# Side-chain swaps in a minibinder against an S1 motif domain-containing protein

The target is an S1 motif domain-containing protein from Sulfolobaceae, and the sequence shown may be one domain of it. Its binding site pairs a strand available for backbone hydrogen bonding with a largely hydrophobic helical surface, bordered by charged residues.

Target sequence: MFFDDFQVGQKWESKGRTITDADVVIFTGMTGALNPLFLDEEYGKKTRFKGRIVPGLLTASIAVGLTYQLSSDPFGEGFVALTRLEMDAKRPVKIGDTLKAVIEVTDKKEREKDGRVYLTIRTLNQLGEEVMTLKMEILCNKRS

Starting binder, 66 residues: DDYWSYTIELPGPGAYSQDAFLTAFALAARKFFAFDDSDDEFDDTFELYDSNGNPYTVILRRRRRR

Structure prediction before any mutation:
Amino acid sequence: MFFDDFQVGQKWESKGRTITDADVVIFTGMTGALNPLFLDEEYGKKTRFKGRIVPGLLTASIAVGLTYQLSSDPFGEGFVALTRLEMDAKRPVKIGDTLKAVIEVTDKKEREKDGRVYLTIRTLNQLGEEVMTLKMEILCNKRS
Amino acid sequence: DDYWSYTIELPGPGAYSQDAFLTAFALAARKFFAFDDSDDEFDDTFELYDSNGNPYTVILRRRRRR
């Protein structure tokens, strides 16, 4: 979407996506986030989480990835850059949880050659509980 | 209820390459343990270099909310 296409209050809802053990192994290997909280079930059992947990940035990555399945594709042709990401971690996510994203345009600010678009992505589990809120600032081109 | 808020910020005039953000994301993945045993807040600044050797700044922030 180009800057001009976004409207404040515009919303989308994604399909569900189940998080698997393979997702955690790939993410930790790719990023180097090799923490026993994510990889060692015996270690995780001794924590307040009573098992392994999904890395917060993996949850965020899946939630953002779910927006690419939307017909409008906010990160499509007009998209230039992600300039700021704020991630509010509200509930632990476990392997086997199914996530769904609710995306909203919360603000937009015109600039000289482009514009900033402000998005909120609420990430919900299979029980309808919010596990994460993302606040994103993206830079988008104007339509000619 | 209390929760942890994490920020990744690339300050500057908005012409940064995708590889700068991907590098910042990987660094954040190693430092952002939303539900670890630590109670520490942080506000760390990193000076990094892109694939062309240009410097850029990453801010990684962890704050407790409520």

The binder's first strand runs along the target strand, and its helix lies against the hydrophobic surface. All structures and binding outcomes here are computed predictions, not measurements. Each variant is made from and compared with the working design, the best binder so far.

## 1. A29L + R30S

The bottom line on A29L + R30S is poorer predicted binding. In the binder helix, A29 rests against target F27 and T31, while R30 hydrogen-bonds to the backbone of target T31 and touches G32. The variant has no reliable pose. Leucine may crowd the site, or serine may be too short for the hydrogen bond.

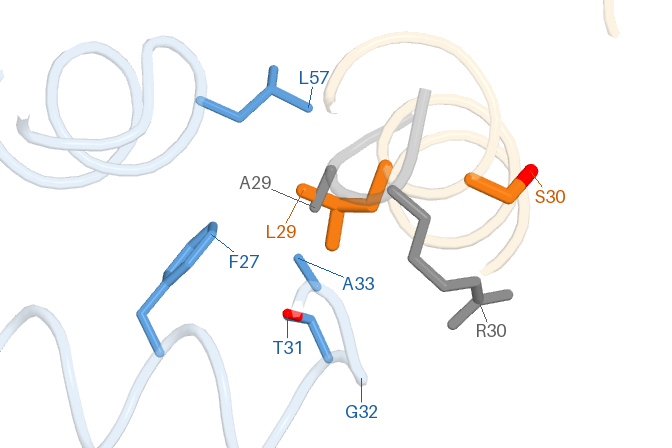
A29L + R30S near target F27, T31 and G32, with old side chains gray, new ones orange and target residues blue. Here and below, any dashes link polar atoms that lie close in one sampled model; a bond that most other predictions lack is treated as absent in the text.

## 2. T7V + K31R

Predicted affinity after T7V + K31R is lower. Binder strand residue T7 lies against target R84, whereas K31 in the helix has no consistent partner. Valine keeps threonine's shape but lacks its hydroxyl, which may matter beside arginine. Without a dependable pose, the cause stays open.

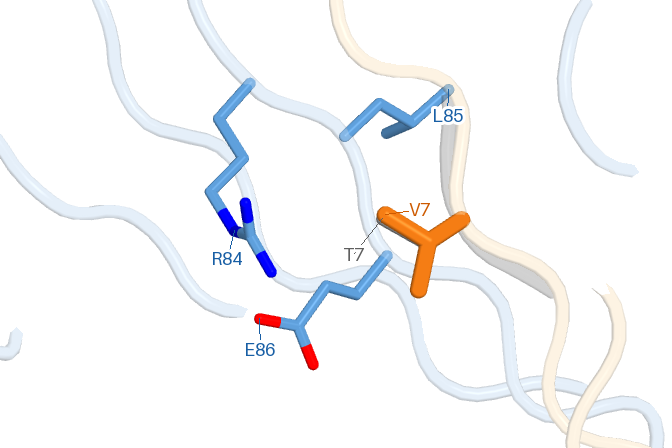
T7V beside target R84, L85 and E86.

## 3. Y6N + F35V

With Y6N + F35V, the binder is predicted to bind far more weakly than the working design. Binder Y6 meets target M87 through both backbone hydrogen bonding and packing. Binder F35, at the helix end, contacts target F49 and A89 through P92. Removing two rings plausibly costs packing, although the new arrangement is uncertain.

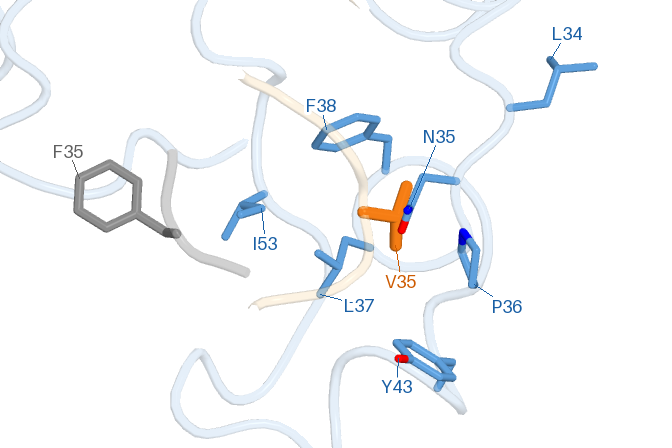
F35V overlaid on the earlier pose, near target L37, F38 and Y43.

## 4. S5F + F35K

For S5F + F35K, modelled binding is much weaker than that of the working design. Binder S5 hydrogen-bonds to target E86 and D88, which a phenylalanine side chain cannot do. Lysine also puts a charge where binder F35 meets target F49. Either swap could be responsible, and the variant cannot be placed confidently.

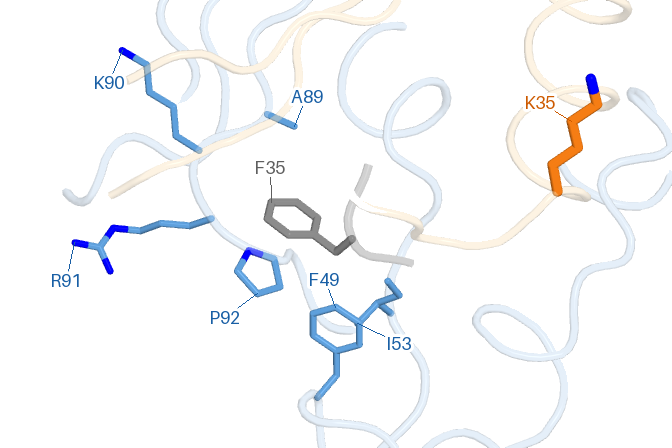
F35K overlaid on the earlier pose, near target F49, K90 and R91.

## 5. Y6E + S17A

The result for Y6E + S17A is far poorer predicted binding. Binder loop residue S17 makes no regular target contact, so suspicion falls on Y6, where glutamate would offer target M87 a charge in place of a ring. No reliable pose confirms this.

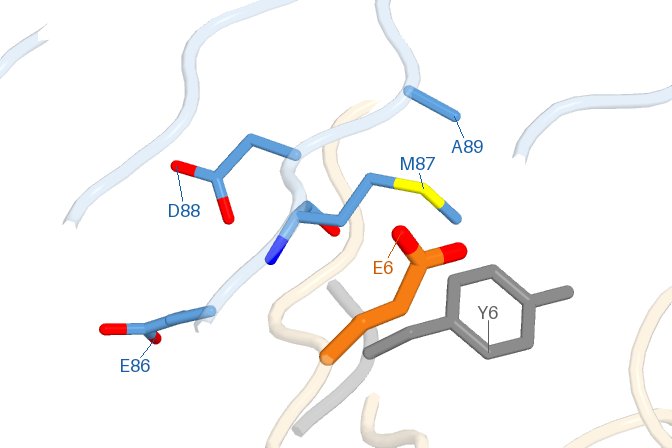
Y6E overlaid on the earlier pose, beside target E86, M87 and D88.

## 6. F25I + R65N

Computed affinity following F25I + R65N turns out lower. Binder helix residue F25 nestles against target F27 and L57, and R65 in the binder's third strand forms a salt bridge with target E86. Isoleucine has less reach and asparagine no charge, so both interactions may suffer, though the new contacts are unresolved.

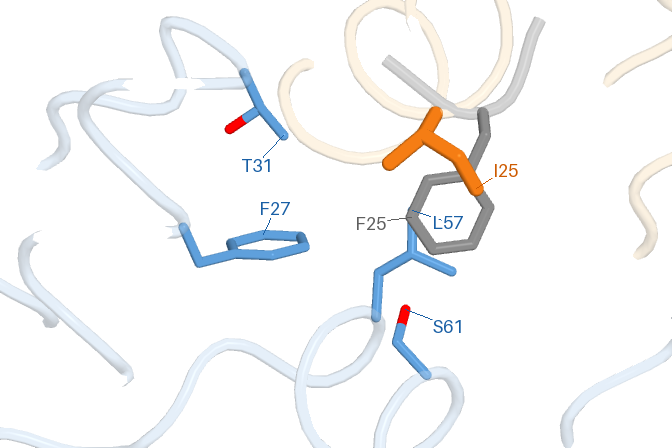
F25I among target F27, T31, L57 and S61.

## 7. Y6F + A28V

The Y6F + A28V binder is expected to bind more weakly than the working design. Phenylalanine keeps the ring that meets target M87 but drops the hydroxyl. Binder A28 only grazes target L57, and valine is both bulkier and less suited to a helix. The pose is uncertain, and the two effects cannot be separated.

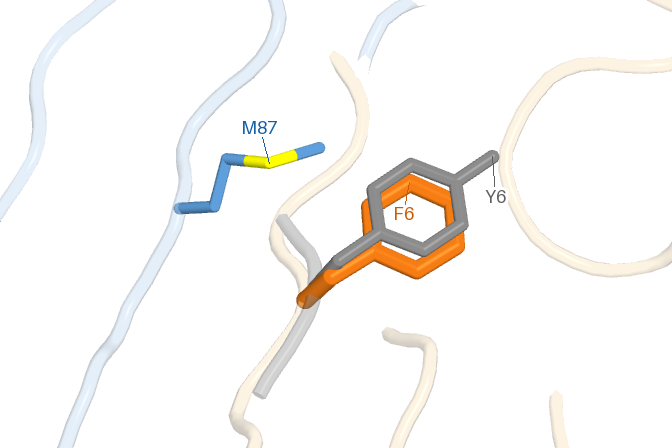
Y6F beside target M87.

## 8. Y16E + A26L

For Y16E + A26L, predicted binding is far stronger than that of the working design. Binder loop residue Y16 has no stable partner, whereas E16 forms salt bridges with target R111 and R116 and touches L139. In the binder helix, A26 just brushes target T31, while L26 packs against it. Binder R30 loses its contact with target G32.

Charge pairing and fuller packing probably outweigh that loss, although neither swap is tested alone. This variant becomes the working design.

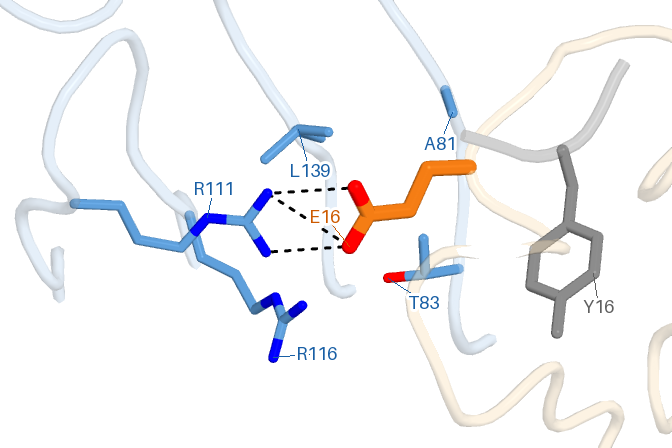
Y16E near target R111, R116 and L139.

## 9. S5T + Y6N

S5T + Y6N comes out with much poorer predicted binding. Binder T5 touches target E86 and D88 but keeps only the D88 hydrogen bond. Binder N6 retains the backbone bond to target M87 while losing the packing against it. Backbone pairing alone therefore seems insufficient here.

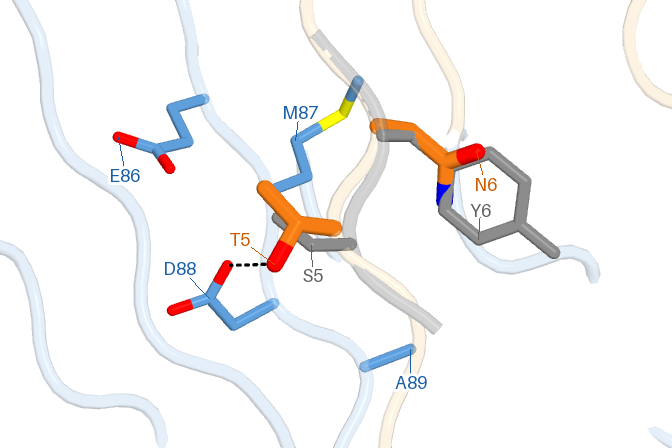
S5T + Y6N along target E86, M87, D88 and A89.

## 10. F33E + D43E

Modelled affinity after F33E + D43E is far lower. Binder helix residue F33 makes a backbone hydrogen bond to target N35 and contacts target F38, P55, G56 and L57. E33 keeps only F38 and L57 among these partners, and hydrogen-bonds to the L57 backbone. Position 43, in the binder's second strand, has no steady contact before or after.

Elsewhere, binder E16 loses its bridge to target R116 and sits near the like-charged target D114. Binder Y3 and F32 lose contact with target D88 and M87 respectively, while binder R65 gains contact with D88. These scattered changes suggest a shifted interface, which cannot be assigned to either swap.

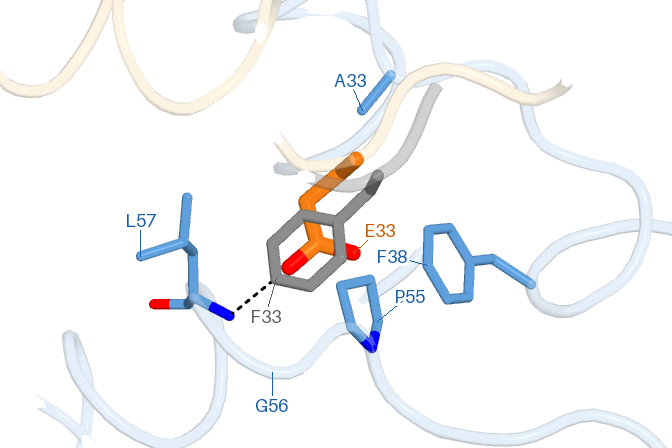
F33E near target F38, P55, G56 and L57.

## 11. E9R + F25Y

With E9R + F25Y, the binder is predicted to bind much more weakly than the working design. Binder strand residue E9 lies against target R84, so arginine would bring like charges together. Tyrosine adds a hydroxyl where binder F25 meets the nonpolar target F27 and L57. Both are plausible penalties, but no trustworthy pose emerges.

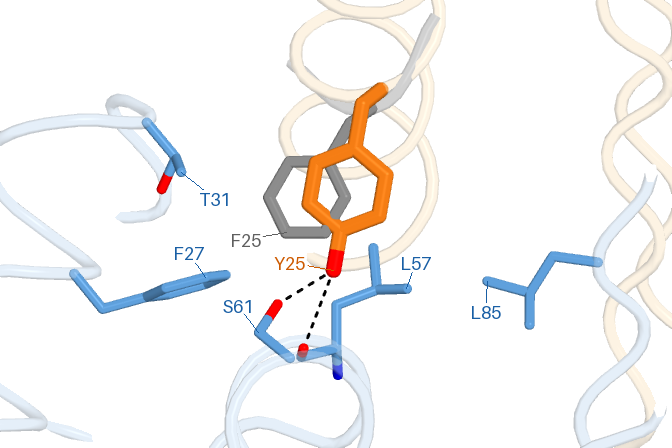
F25Y among target F27, L57, S61 and L85.

## 12. F33E + D36A

For F33E + D36A, computed binding is stronger than that of the working design. Binder E33 preserves the backbone bond to target N35 and the contacts with F38 and P55, exchanging target G56 and L57 for target A33. Binder loop residue D36 has no regular partner, whereas A36 packs against target F38. Binder E9 gains a salt bridge with target R84, binder R30 regains target G32, and binder F32 loses target M87.

Since F33E also appears in variant 10, its partner swap evidently matters. Alanine may help by adding nonpolar contact and removing a negative charge near E33. Both swaps are carried into the working design.

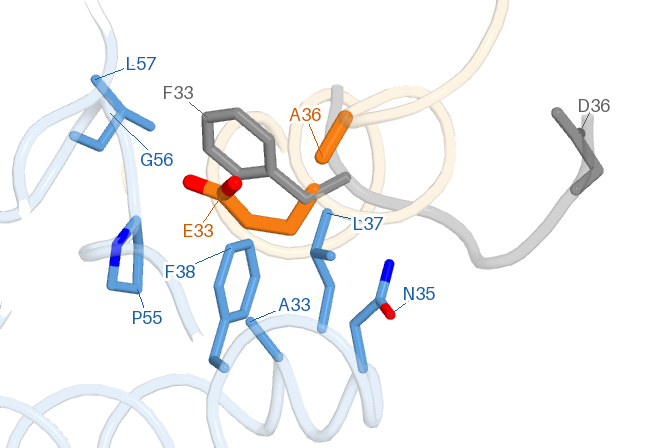
F33E + D36A near target A33, N35, F38 and P55.

## 13. S5W + L10G

The bottom line on S5W + L10G is far poorer predicted binding. Tryptophan removes the serine hydroxyl that suits target E86 and D88. Binder L10 pairs backbone to backbone with target T83, and flexible glycine may loosen that end of the strand. The variant's own contacts are uncertain.

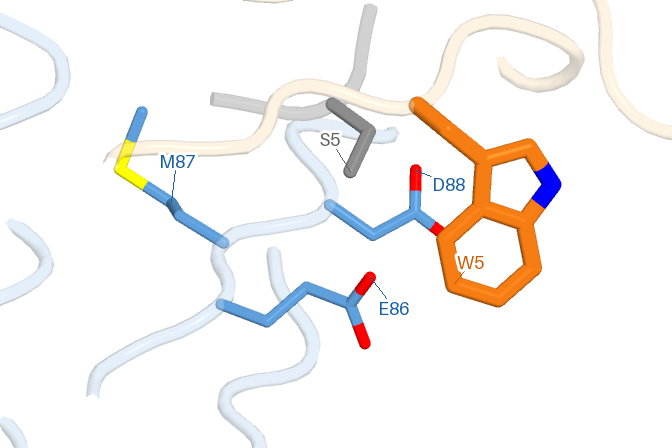
S5W beside target E86, M87 and D88.

## 14. Y6N + K31R

Expected affinity following Y6N + K31R is much lower. Binder K31 has no consistent target contact, while Y6N again removes the ring from target M87. The lost ring is the likelier cause, in line with variants 3 and 9, but there is no dependable pose to check.

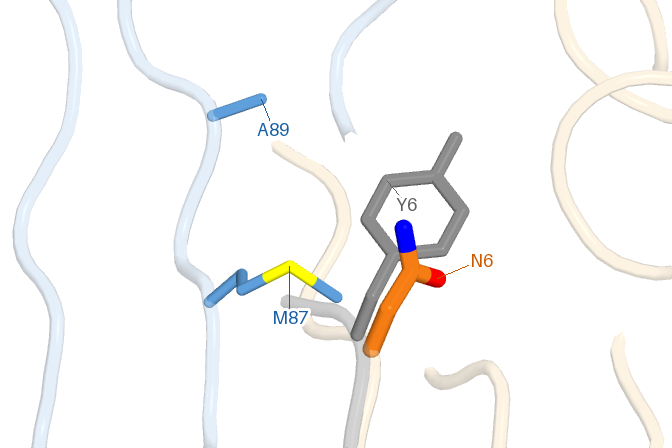
Y6N beside target M87 and A89.

## 15. F32I + E33R

The F32I + E33R binder is modelled as binding far more weakly than the working design. Binder F32 leans on target L57, and binder E33 fits against target A33, F38 and P55. A smaller, branched side chain next to a charge reversal may disrupt this stretch of helix, although the resulting geometry is unresolved.

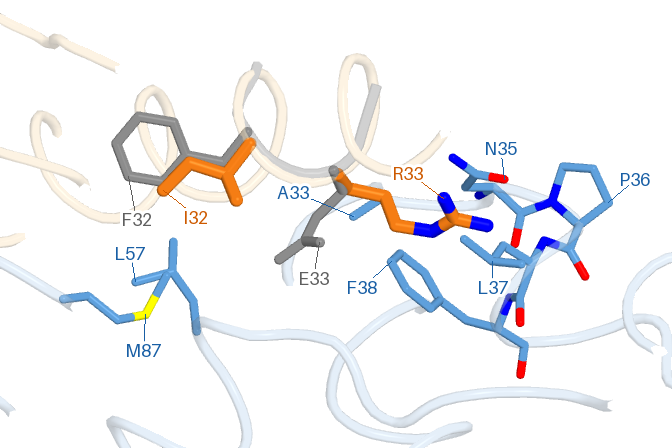
F32I + E33R overlaid on the earlier pose, near target N35, F38 and L57.

## 16. A28V + D37K

For A28V + D37K, predicted binding is much weaker than that of the working design. Binder loop residue D37 touches target L37 and forms a salt bridge with target R48, which lysine would probably repel. A28V, near target L57, may also contribute, as it could in variant 7. The variant cannot be placed reliably.

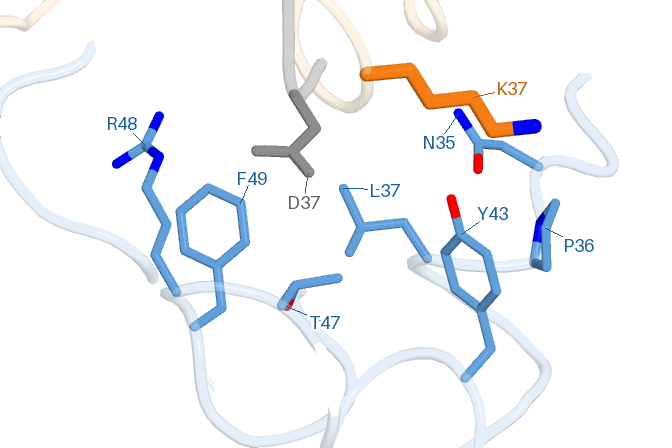
D37K overlaid on the earlier pose, near target L37, R48 and F49.

## The final design and what the target favors

The best design overall is variant 12, which carries Y16E + A26L + F33E + D36A. Its interface is confidently modelled, and its predicted binding is far stronger than that of the starting binder.

Final sequence: DDYWSYTIELPGPGAESQDAFLTAFLLAARKFEAFADSDDEFDDTFELYDSNGNPYTVILRRRRRR

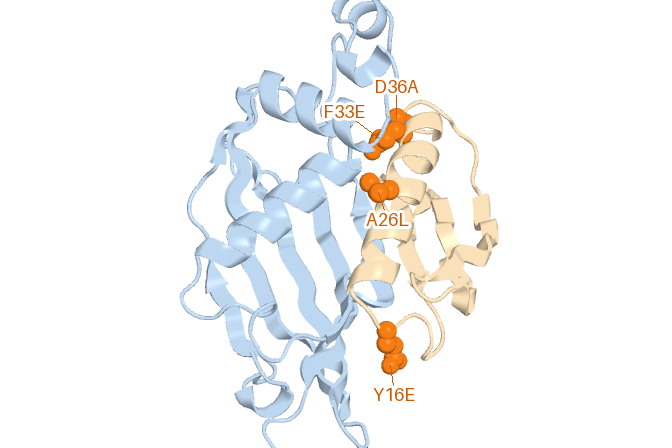
The final complex, with the target pale blue, the binder pale orange and side chains that differ from the start as orange spheres.

Because every variant pairs two swaps, preferences at single positions are inferences. The predictions favor a binder strand whose W4, Y6, I8 and L10 pair with the backbone of target A89, M87, L85 and T83. Along it, they favor a small hydrogen-bonding serine at position 5 and tyrosine at position 6.

In the binder helix, they favor aromatic F21 against target L82 and L85, F25 against target F27 and L57, and F32 against L57. Binder L26, the small A29 and R30 gather around target T31. Glutamate at binder position 33 is favored in combination with the small, nonpolar A36 beside target F38. Around the edge, acidic binder residues E9, E16 and D37 match target R84, R111 and R48, while binder R65 matches target E86.

The predictions disfavor variants that replace binder Y6 or F25, put a large ring at position 5, or introduce glycine at 10 or valine at 28. They also disfavor those that place positive charge opposite the target's arginines.